# Side-chain swaps in a nanobody against Pezizales late endosomal/lysosomal adaptor and MAPK and MTOR activator 5

The target is late endosomal/lysosomal adaptor and MAPK and MTOR activator 5, from Pezizales.

Target sequence: MDPSAITRFLDGVMASPSVSGAILINAQDGLCLGATGKAREDDAPQLLVASRKACDQDGVGCVQIRGGKVSLQLGEKVLVGVFKDV

Starting nanobody, numbered sequentially along the chain: QVQLVESGGGLVQAGGSLRLSCAASGYTFIILTAGWFRQAPGKEREGVAAMLVEYDFKLYADSVKGRFTISRDKGKNTVYLQMDSLKPEDTATYYCAADVRDPGGREQQHWGQGTQVTVSS

The two are predicted to dock like this:
Amino acid sequence: MDPSAITRFLDGVMASPSVSGAILINAQDGLCLGATGKAREDDAPQLLVASRKACDQDGVGCVQIRGGKVSLQLGEKVLVGVFKDV
Amino acid sequence: QVQLVESGGGLVQAGGSLRLSCAASGYTFIILTAGWFRQAPGKEREGVAAMLVEYDFKLYADSVKGRFTISRDKGKNTVYLQMDSLKPEDTATYYCAADVRDPGGREQQHWGQGTQVTVSS
């Protein structure tokens, strides 16, 4: 995956109201593919583990980390976390 | 040179539907990401929907989730936004943006000129 395309995808996610951070994670190995805003690269392991319990059969879930709410969408190959302000 | 051209905008009554198209034309290229953005007068541009093509992964703004669907035609360089259950609040200029890779391996972001969507009560 090209870093420039990942960065631009995450910047697009950040353009949505109330979004304070975004992270893209390889769902197969847990590698952080990119993080922006309040998201950090080292959030990736915790978010991947949490997604296996918090996400429903459609891959949608929500967790709290570092006192913040993170909306999760787990696909076959990637996990996206969206950090939101309340 | 790659060009993105939006079409399918127009005037529609609340509760109605529109399908926006974003046709990518020009030099041979591969679409890596695609997104739809909108901007109403006096407001900041906001993201509506985004797609990672390699992963077939789609993401939506909360305000449109369940009503809008991003898609693309496999084998064509066209990205769509199906907009259902439209509300007056969806009134805006809609822009398509994409990251593409050309045959030389260069990646560039492109934006369309925009198409107007007006939803009347």

Every structure and binding outcome described here is computed rather than measured.

## Trial 1: Y55S

Y55S is predicted to impair binding. In the binder's CDR2, Y55 rests against target residues M1, K77 and V78, whereas the serine variant cannot be placed reliably. The ring plausibly supplies a surface that serine lacks, and the starting design remains the baseline.

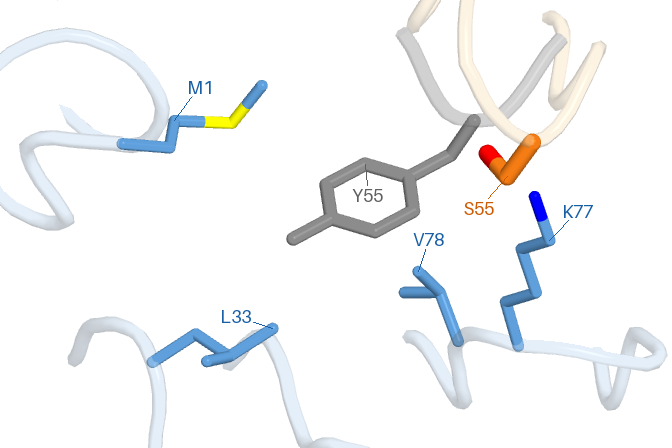
Y55S, with the old side chain in gray, the new one in orange and target residues M1, L33, K77 and V78 in blue. Throughout, dashed lines are the polar contacts of just the one model drawn; some don't hold up in repeat predictions, and the text doesn't count them.

## Trial 2: L59F

For L59F, the prediction is much improved binding. The CDR2 leucine touches target V13, Q73 and V80; phenylalanine keeps these and also reaches F9 and V82. Fuller coverage of this nonpolar patch appears to outweigh a lost backbone hydrogen bond from binder K58 to target Q73. L59F joins the baseline.

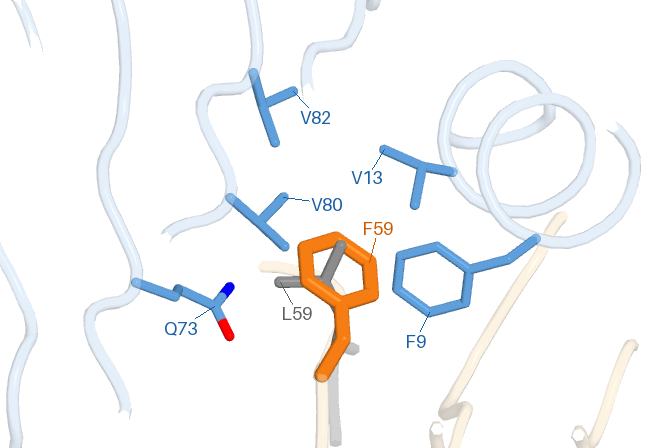
L59F among target residues F9, V13, Q73, V80 and V82.

## Trial 3: L52Q

In the L52Q variant, modelled binding is far weaker than in the baseline. L52, also in CDR2, lies against target M1, F9 and L24. Glutamine yields no dependable model of the complex, perhaps because an amide is costly to bury among nonpolar groups.

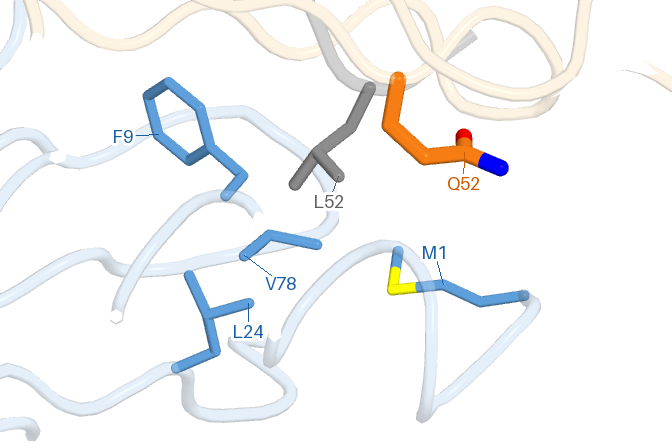
L52Q beside target residues M1, F9, L24 and V78.

## Trial 4: L52Y

With L52Y, the nanobody is predicted to bind more weakly than the baseline. Tyrosine keeps the contact with target F9 but exchanges M1 and L24 for I6. A flat, hydroxyl-bearing ring seems to fit this site less well than leucine.

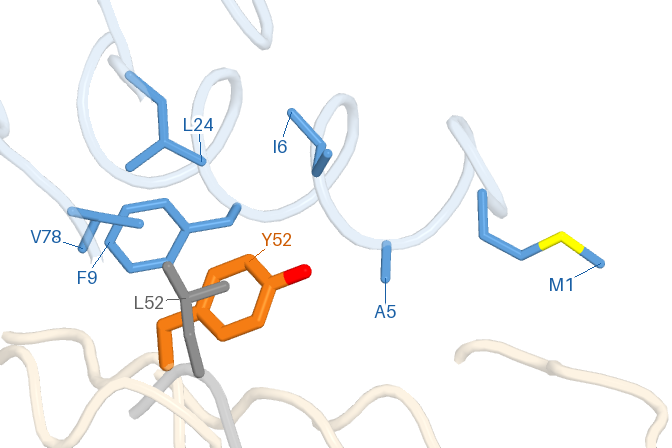
L52Y with target residues M1, A5, I6, F9, L24 and V78.

## Trial 5: L52I

Swap in L52I and predicted binding stays about level with the baseline. Isoleucine meets the same target residues, M1, F9 and L24, and binder K58 regains its backbone hydrogen bond to target Q73. Different branching appears tolerable when size and nonpolar character are preserved. The baseline keeps leucine.

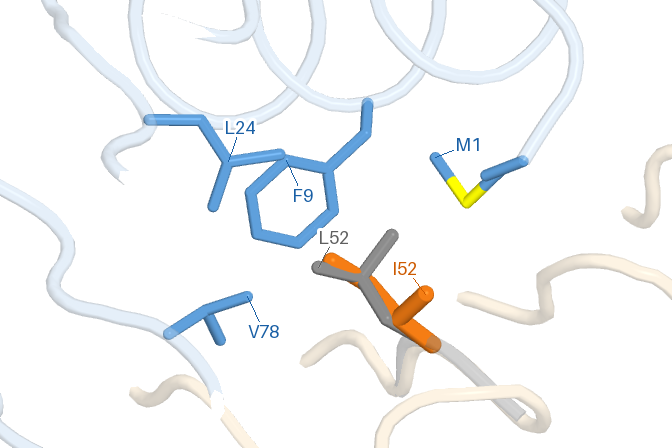
L52I next to target residues M1, F9, L24 and V78.

## Trial 6: F59A

F59A is expected to impair binding. The ring spans target F9, V13, Q73, V80 and V82, while alanine only grazes V13 and M14. Binder A50 gains a contact with target V13, but binder L32, E46 and D99 lose their packing against target A5, P17 and R8, respectively. The ring may therefore help seat the wider interface.

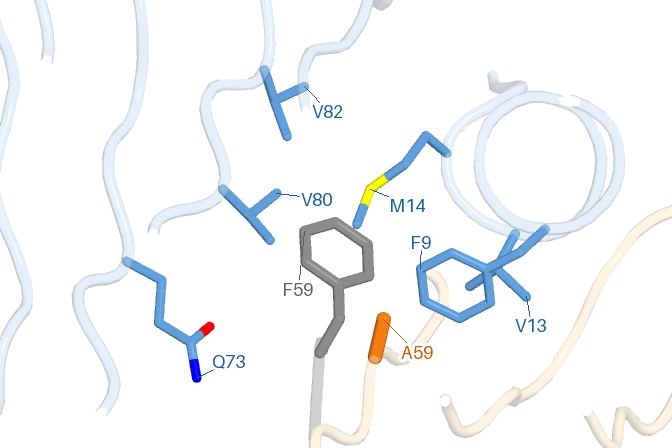
F59A amid target residues F9, V13, M14, Q73, V80 and V82.

## Trial 7: L52F+F59L+D99W

For L52F+F59L+D99W, the computed outcome is greatly weakened binding. The swaps enlarge the residue facing target M1, F9 and L24, undo L59F, and remove the CDR3 acid that forms a salt bridge with target R8. Each could be costly, but no trustworthy structure emerges and their effects cannot be separated.

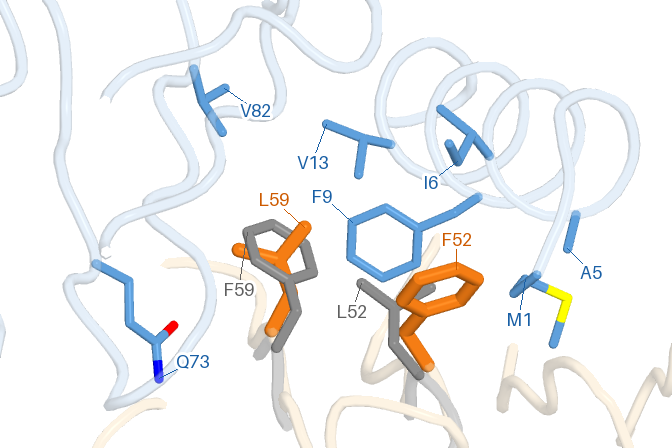
F59L and L52F with target residues including I6, F9, V13, Q73 and V82.

## Trial 8: Q108S

In the Q108S variant, predicted binding is stronger than in the baseline. Q108 in CDR3 only brushes target R8, and serine makes no lasting contact with the target, so the contacts do not explain the gain. Q108S is carried forward alongside L59F.

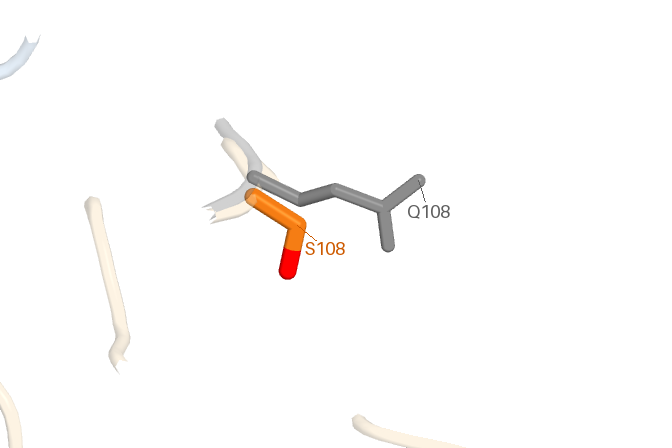
Q108S, with no target residue near enough to be drawn.

## Trial 9: L52V

With L52V, the nanobody is computed to bind far more weakly than the baseline. Leucine now contacts target F9 and L24, and the valine variant has no reliable placement. Valine is nonpolar but one carbon smaller than the tolerated isoleucine, which suggests that the site also requires sufficient reach.

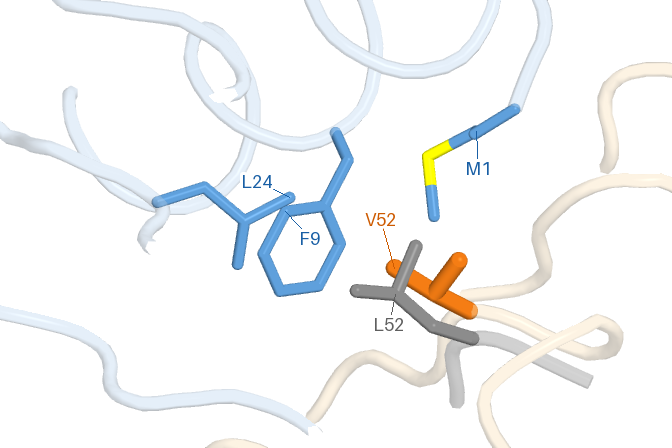
L52V near target residues M1, F9 and L24.

## Trial 10: Y55W

Swap in Y55W and the nanobody is expected to bind much like the baseline. Tyrosine here lies on target L33, K77 and V78. Tryptophan adds target M1, I6 and L24, and binder K65 meets target Q73. The extra contact brings no evident benefit, perhaps because tyrosine already covers the surface that matters, and Y55 stays.

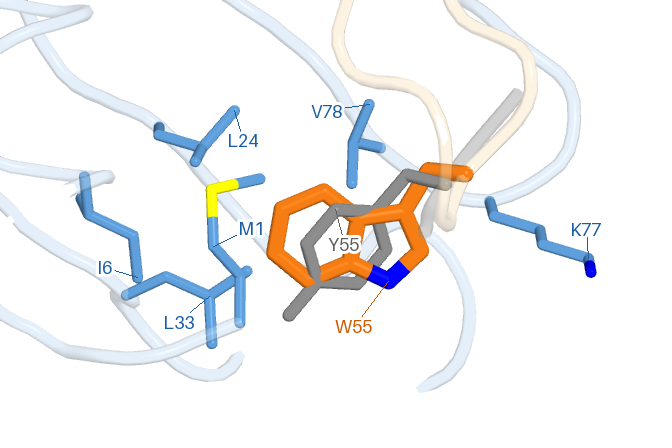
Y55W among target residues M1, I6, L24, L33, K77 and V78.

## Trial 11: L52Y+D99E+Q109D

L52Y+D99E+Q109D is predicted to impair binding severely. In the baseline, L52 contacts target F9 and L24, while D99 and Q109 both lie against target R8. The variant's arrangement is too uncertain to interpret. L52Y is unfavorable alone on an earlier baseline, so this result says little about either acidic swap.

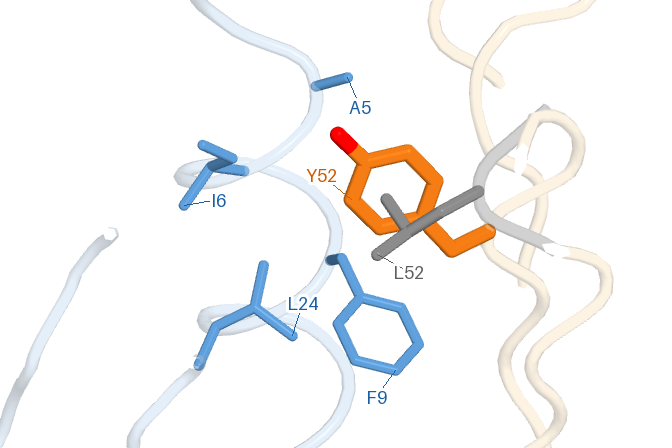
L52Y beside target residues A5, I6, F9 and L24.

## Trial 12: E54R

For E54R, the prediction is much weaker binding than the baseline. Both side chains at this CDR2 position only skim target K77. Binder F57 gains contact with target F9, while binder Y60 loses a backbone hydrogen bond to target Q73. A positive charge near a lysine may be unfavorable, although such marginal contact hardly explains so large a loss.

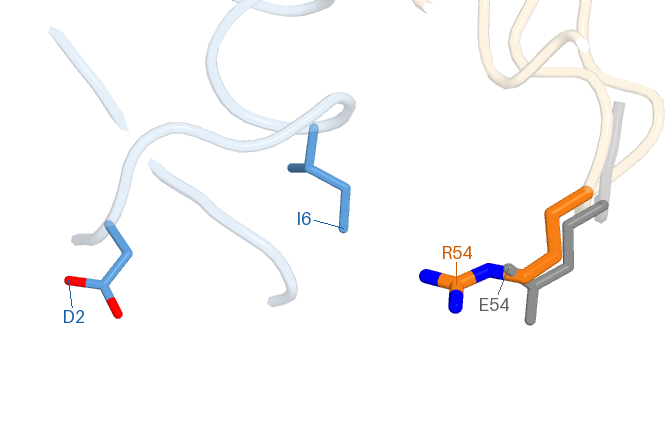
E54R with target residues D2 and I6.

## Trial 13: D99R

In the D99R variant, computed binding is far weaker than in the baseline. Aspartate touches target A5 and forms a salt bridge with R8. Arginine hydrogen-bonds to target S4 but brings a like charge close to R8, and binder E107 also loses its salt bridge to that residue. Replacing attraction with repulsion probably outweighs the packing gained by binder F37 and F57.

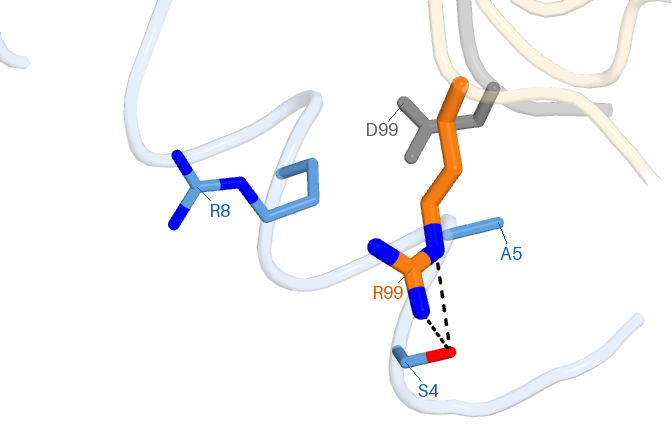
D99R next to target residues S4, A5 and R8.

## Trial 14: Y55S

With Y55S, now on the L59F+Q108S baseline, the nanobody is predicted to bind far more weakly. Serine keeps target V78 but gives up L33 and K77. Binder F59 also leaves target F9, Q73 and V80 for S16, as binder F57 picks up F9. A large ring at position 55 thus seems to help position the rest of CDR2.

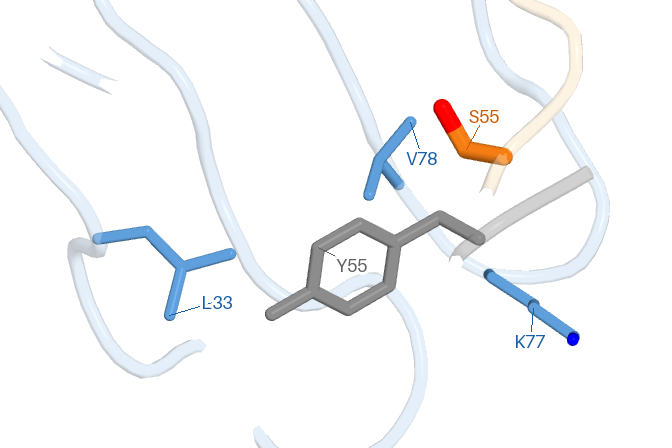
Y55S near target residues L33, K77 and V78.

## Trial 15: F57Q+K58V+Q109Y

Swap in F57Q+K58V+Q109Y and the nanobody becomes a stronger predicted binder. In CDR2, Q57 keeps target V78 and V80 and trades Q73 and G75 for F9. Position 58 shifts its faint contact from target Q73 to F9, and Y109 in CDR3 lies on target R8 as glutamine does.

Elsewhere, binder T33 in CDR1 gains a hydrogen bond to the backbone of target A5 and packing against R8 and F9. Binder F59 loses target Q73 and V80, and binder Y60 loses its hydrogen bond to Q73. The interface appears to shift from the target's strands toward its helix, though no single swap can take the credit. All three enter the baseline.

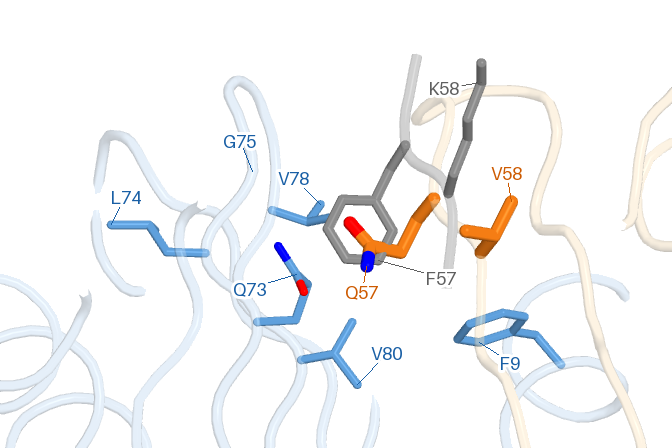
F57Q and K58V with target residues F9, Q73, L74, G75, V78 and V80.

## Trial 16: L52N

L52N is expected to impair binding greatly. Leucine now sits on target A5, I6 and F9, whereas asparagine touches M1 and F9. Binder L32 and T33 lose packing and a hydrogen bond, respectively, at target A5, and gains such as a restored salt bridge from binder D99 to target R8 do not compensate. A short polar side chain seems ill suited to this nonpolar surface.

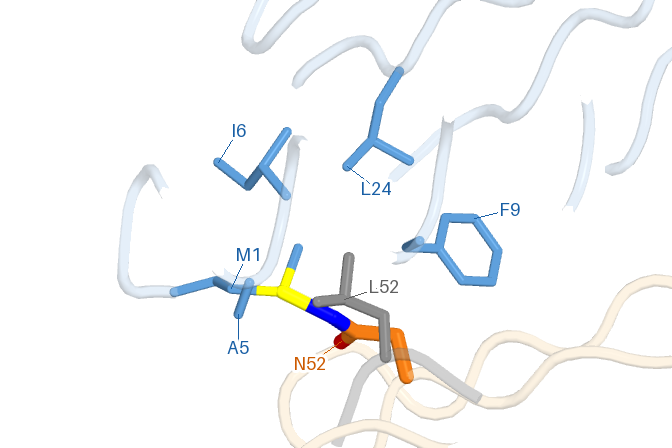
L52N among target residues M1, A5, I6, F9 and L24.

## Trial 17: I30T+Q57F+Y109Q

For I30T+Q57F+Y109Q, the computed outcome is weakened binding. Position 30 in CDR1 has no persistent target contact either way, and position 109 stays on target R8. F57 returns from target F9 to Q73 and G75, binder F59 and Y60 recover their strand contacts, and binder T33 loses its recent gains on the helix. This suggests that Q57, Y109 or both favor the shift toward the helix, although an effect of I30T cannot be excluded.

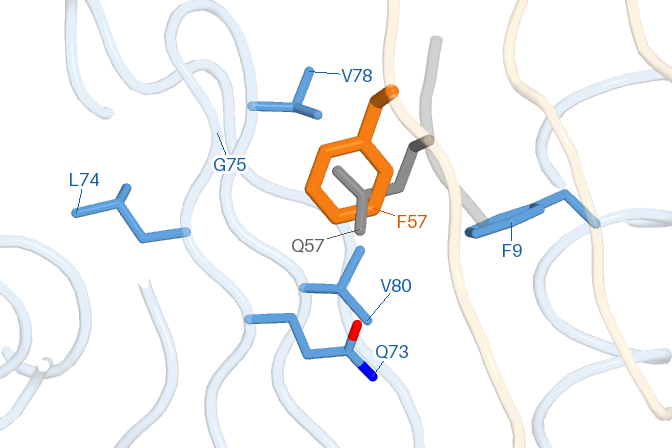
Q57F beside target residues F9, Q73, L74, G75, V78 and V80.

## Trial 18: L32I+T33S+L52F

In the L32I+T33S+L52F variant, modelled binding is far weaker than in the baseline. I32 still meets target A5, but S33 lacks threonine's hydrogen bond and only grazes A5, R8 and F9. F52 adds target M1 and L24 to leucine's contacts, while binder Q57 and F59 both lose target F9. Crowding by the ring or loss of threonine's methyl group could be responsible; the trial does not separate them.

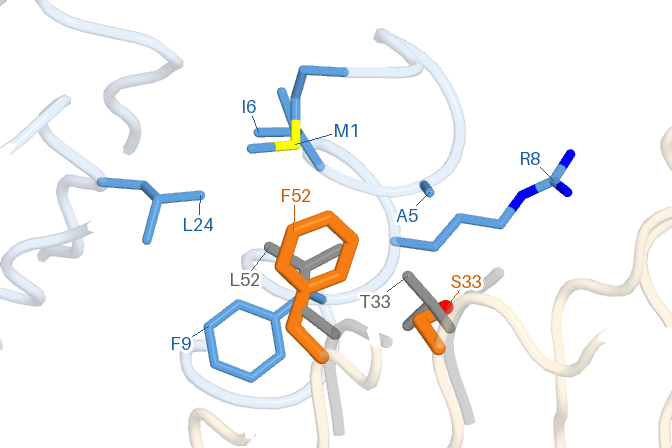
L52F and T33S with target residues M1, A5, I6, R8, F9 and L24.

## Trial 19: R101G

With R101G, the nanobody is predicted to bind about as strongly as the baseline. Glycine removes a salt bridge from CDR3 to target D2, and binder L32 loses contact with target A5. The ion pair apparently contributes little, as is common when water competes for the charges. The baseline keeps R101.

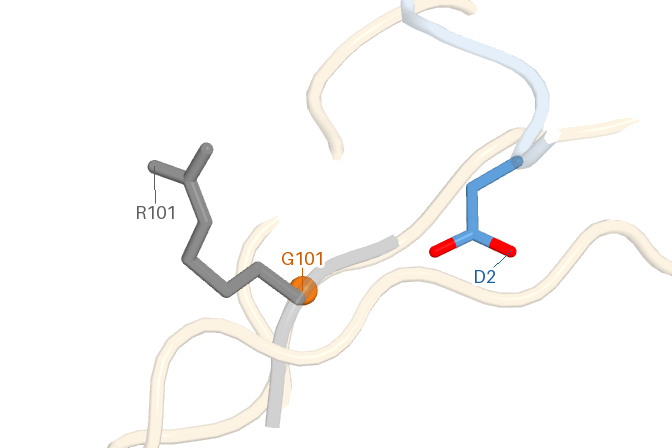
R101G near target residue D2.

## The final design and what the predictions favor

The best design overall comes from trial 15 and carries F57Q+K58V+L59F+Q108S+Q109Y. Its predicted binding is far better than that of the starting nanobody, and its interface is modelled with confidence.

Final sequence: QVQLVESGGGLVQAGGSLRLSCAASGYTFIILTAGWFRQAPGKEREGVAAMLVEYDQVFYADSVKGRFTISRDKGKNTVYLQMDSLKPEDTATYYCAADVRDPGGRESYHWGQGTQVTVSS

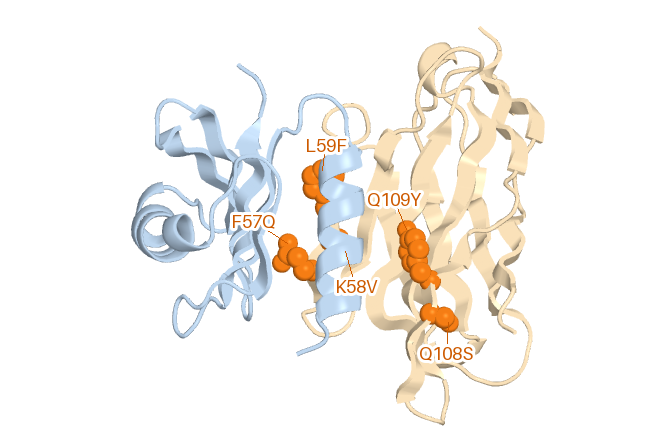
The whole final complex, with the target in pale blue, the binder in pale orange and the side chains that differ from the start as orange spheres.

The predictions favor a binder whose CDR2 fits closely around target F9 and the adjoining nonpolar surface. Phenylalanine does better at binder position 59 than leucine or alanine. Position 52 calls for leucine or isoleucine, with smaller, polar and aromatic replacements all faring worse. Position 55 calls for a large aromatic ring, tyrosine and tryptophan serving about equally.

Along the target's helix, the favored design has threonine at binder position 33, hydrogen-bonded to target A5, and aspartate at 99, beside target R8. Binder Q57, V58 and Y109 are supported as a set, and S108 helps for reasons the contacts do not reveal. Framework residues F37, E46, G47 and D62 also meet the target, but their preferences are untested.

The predictions argue against arginine at binder positions 54 and 99 and against trimming the side chains at 52, 55 or 59. They also give no reason to pursue contact for its own sake, since neither the wider reach of binder W55 nor the salt bridge of binder R101 makes a clear difference.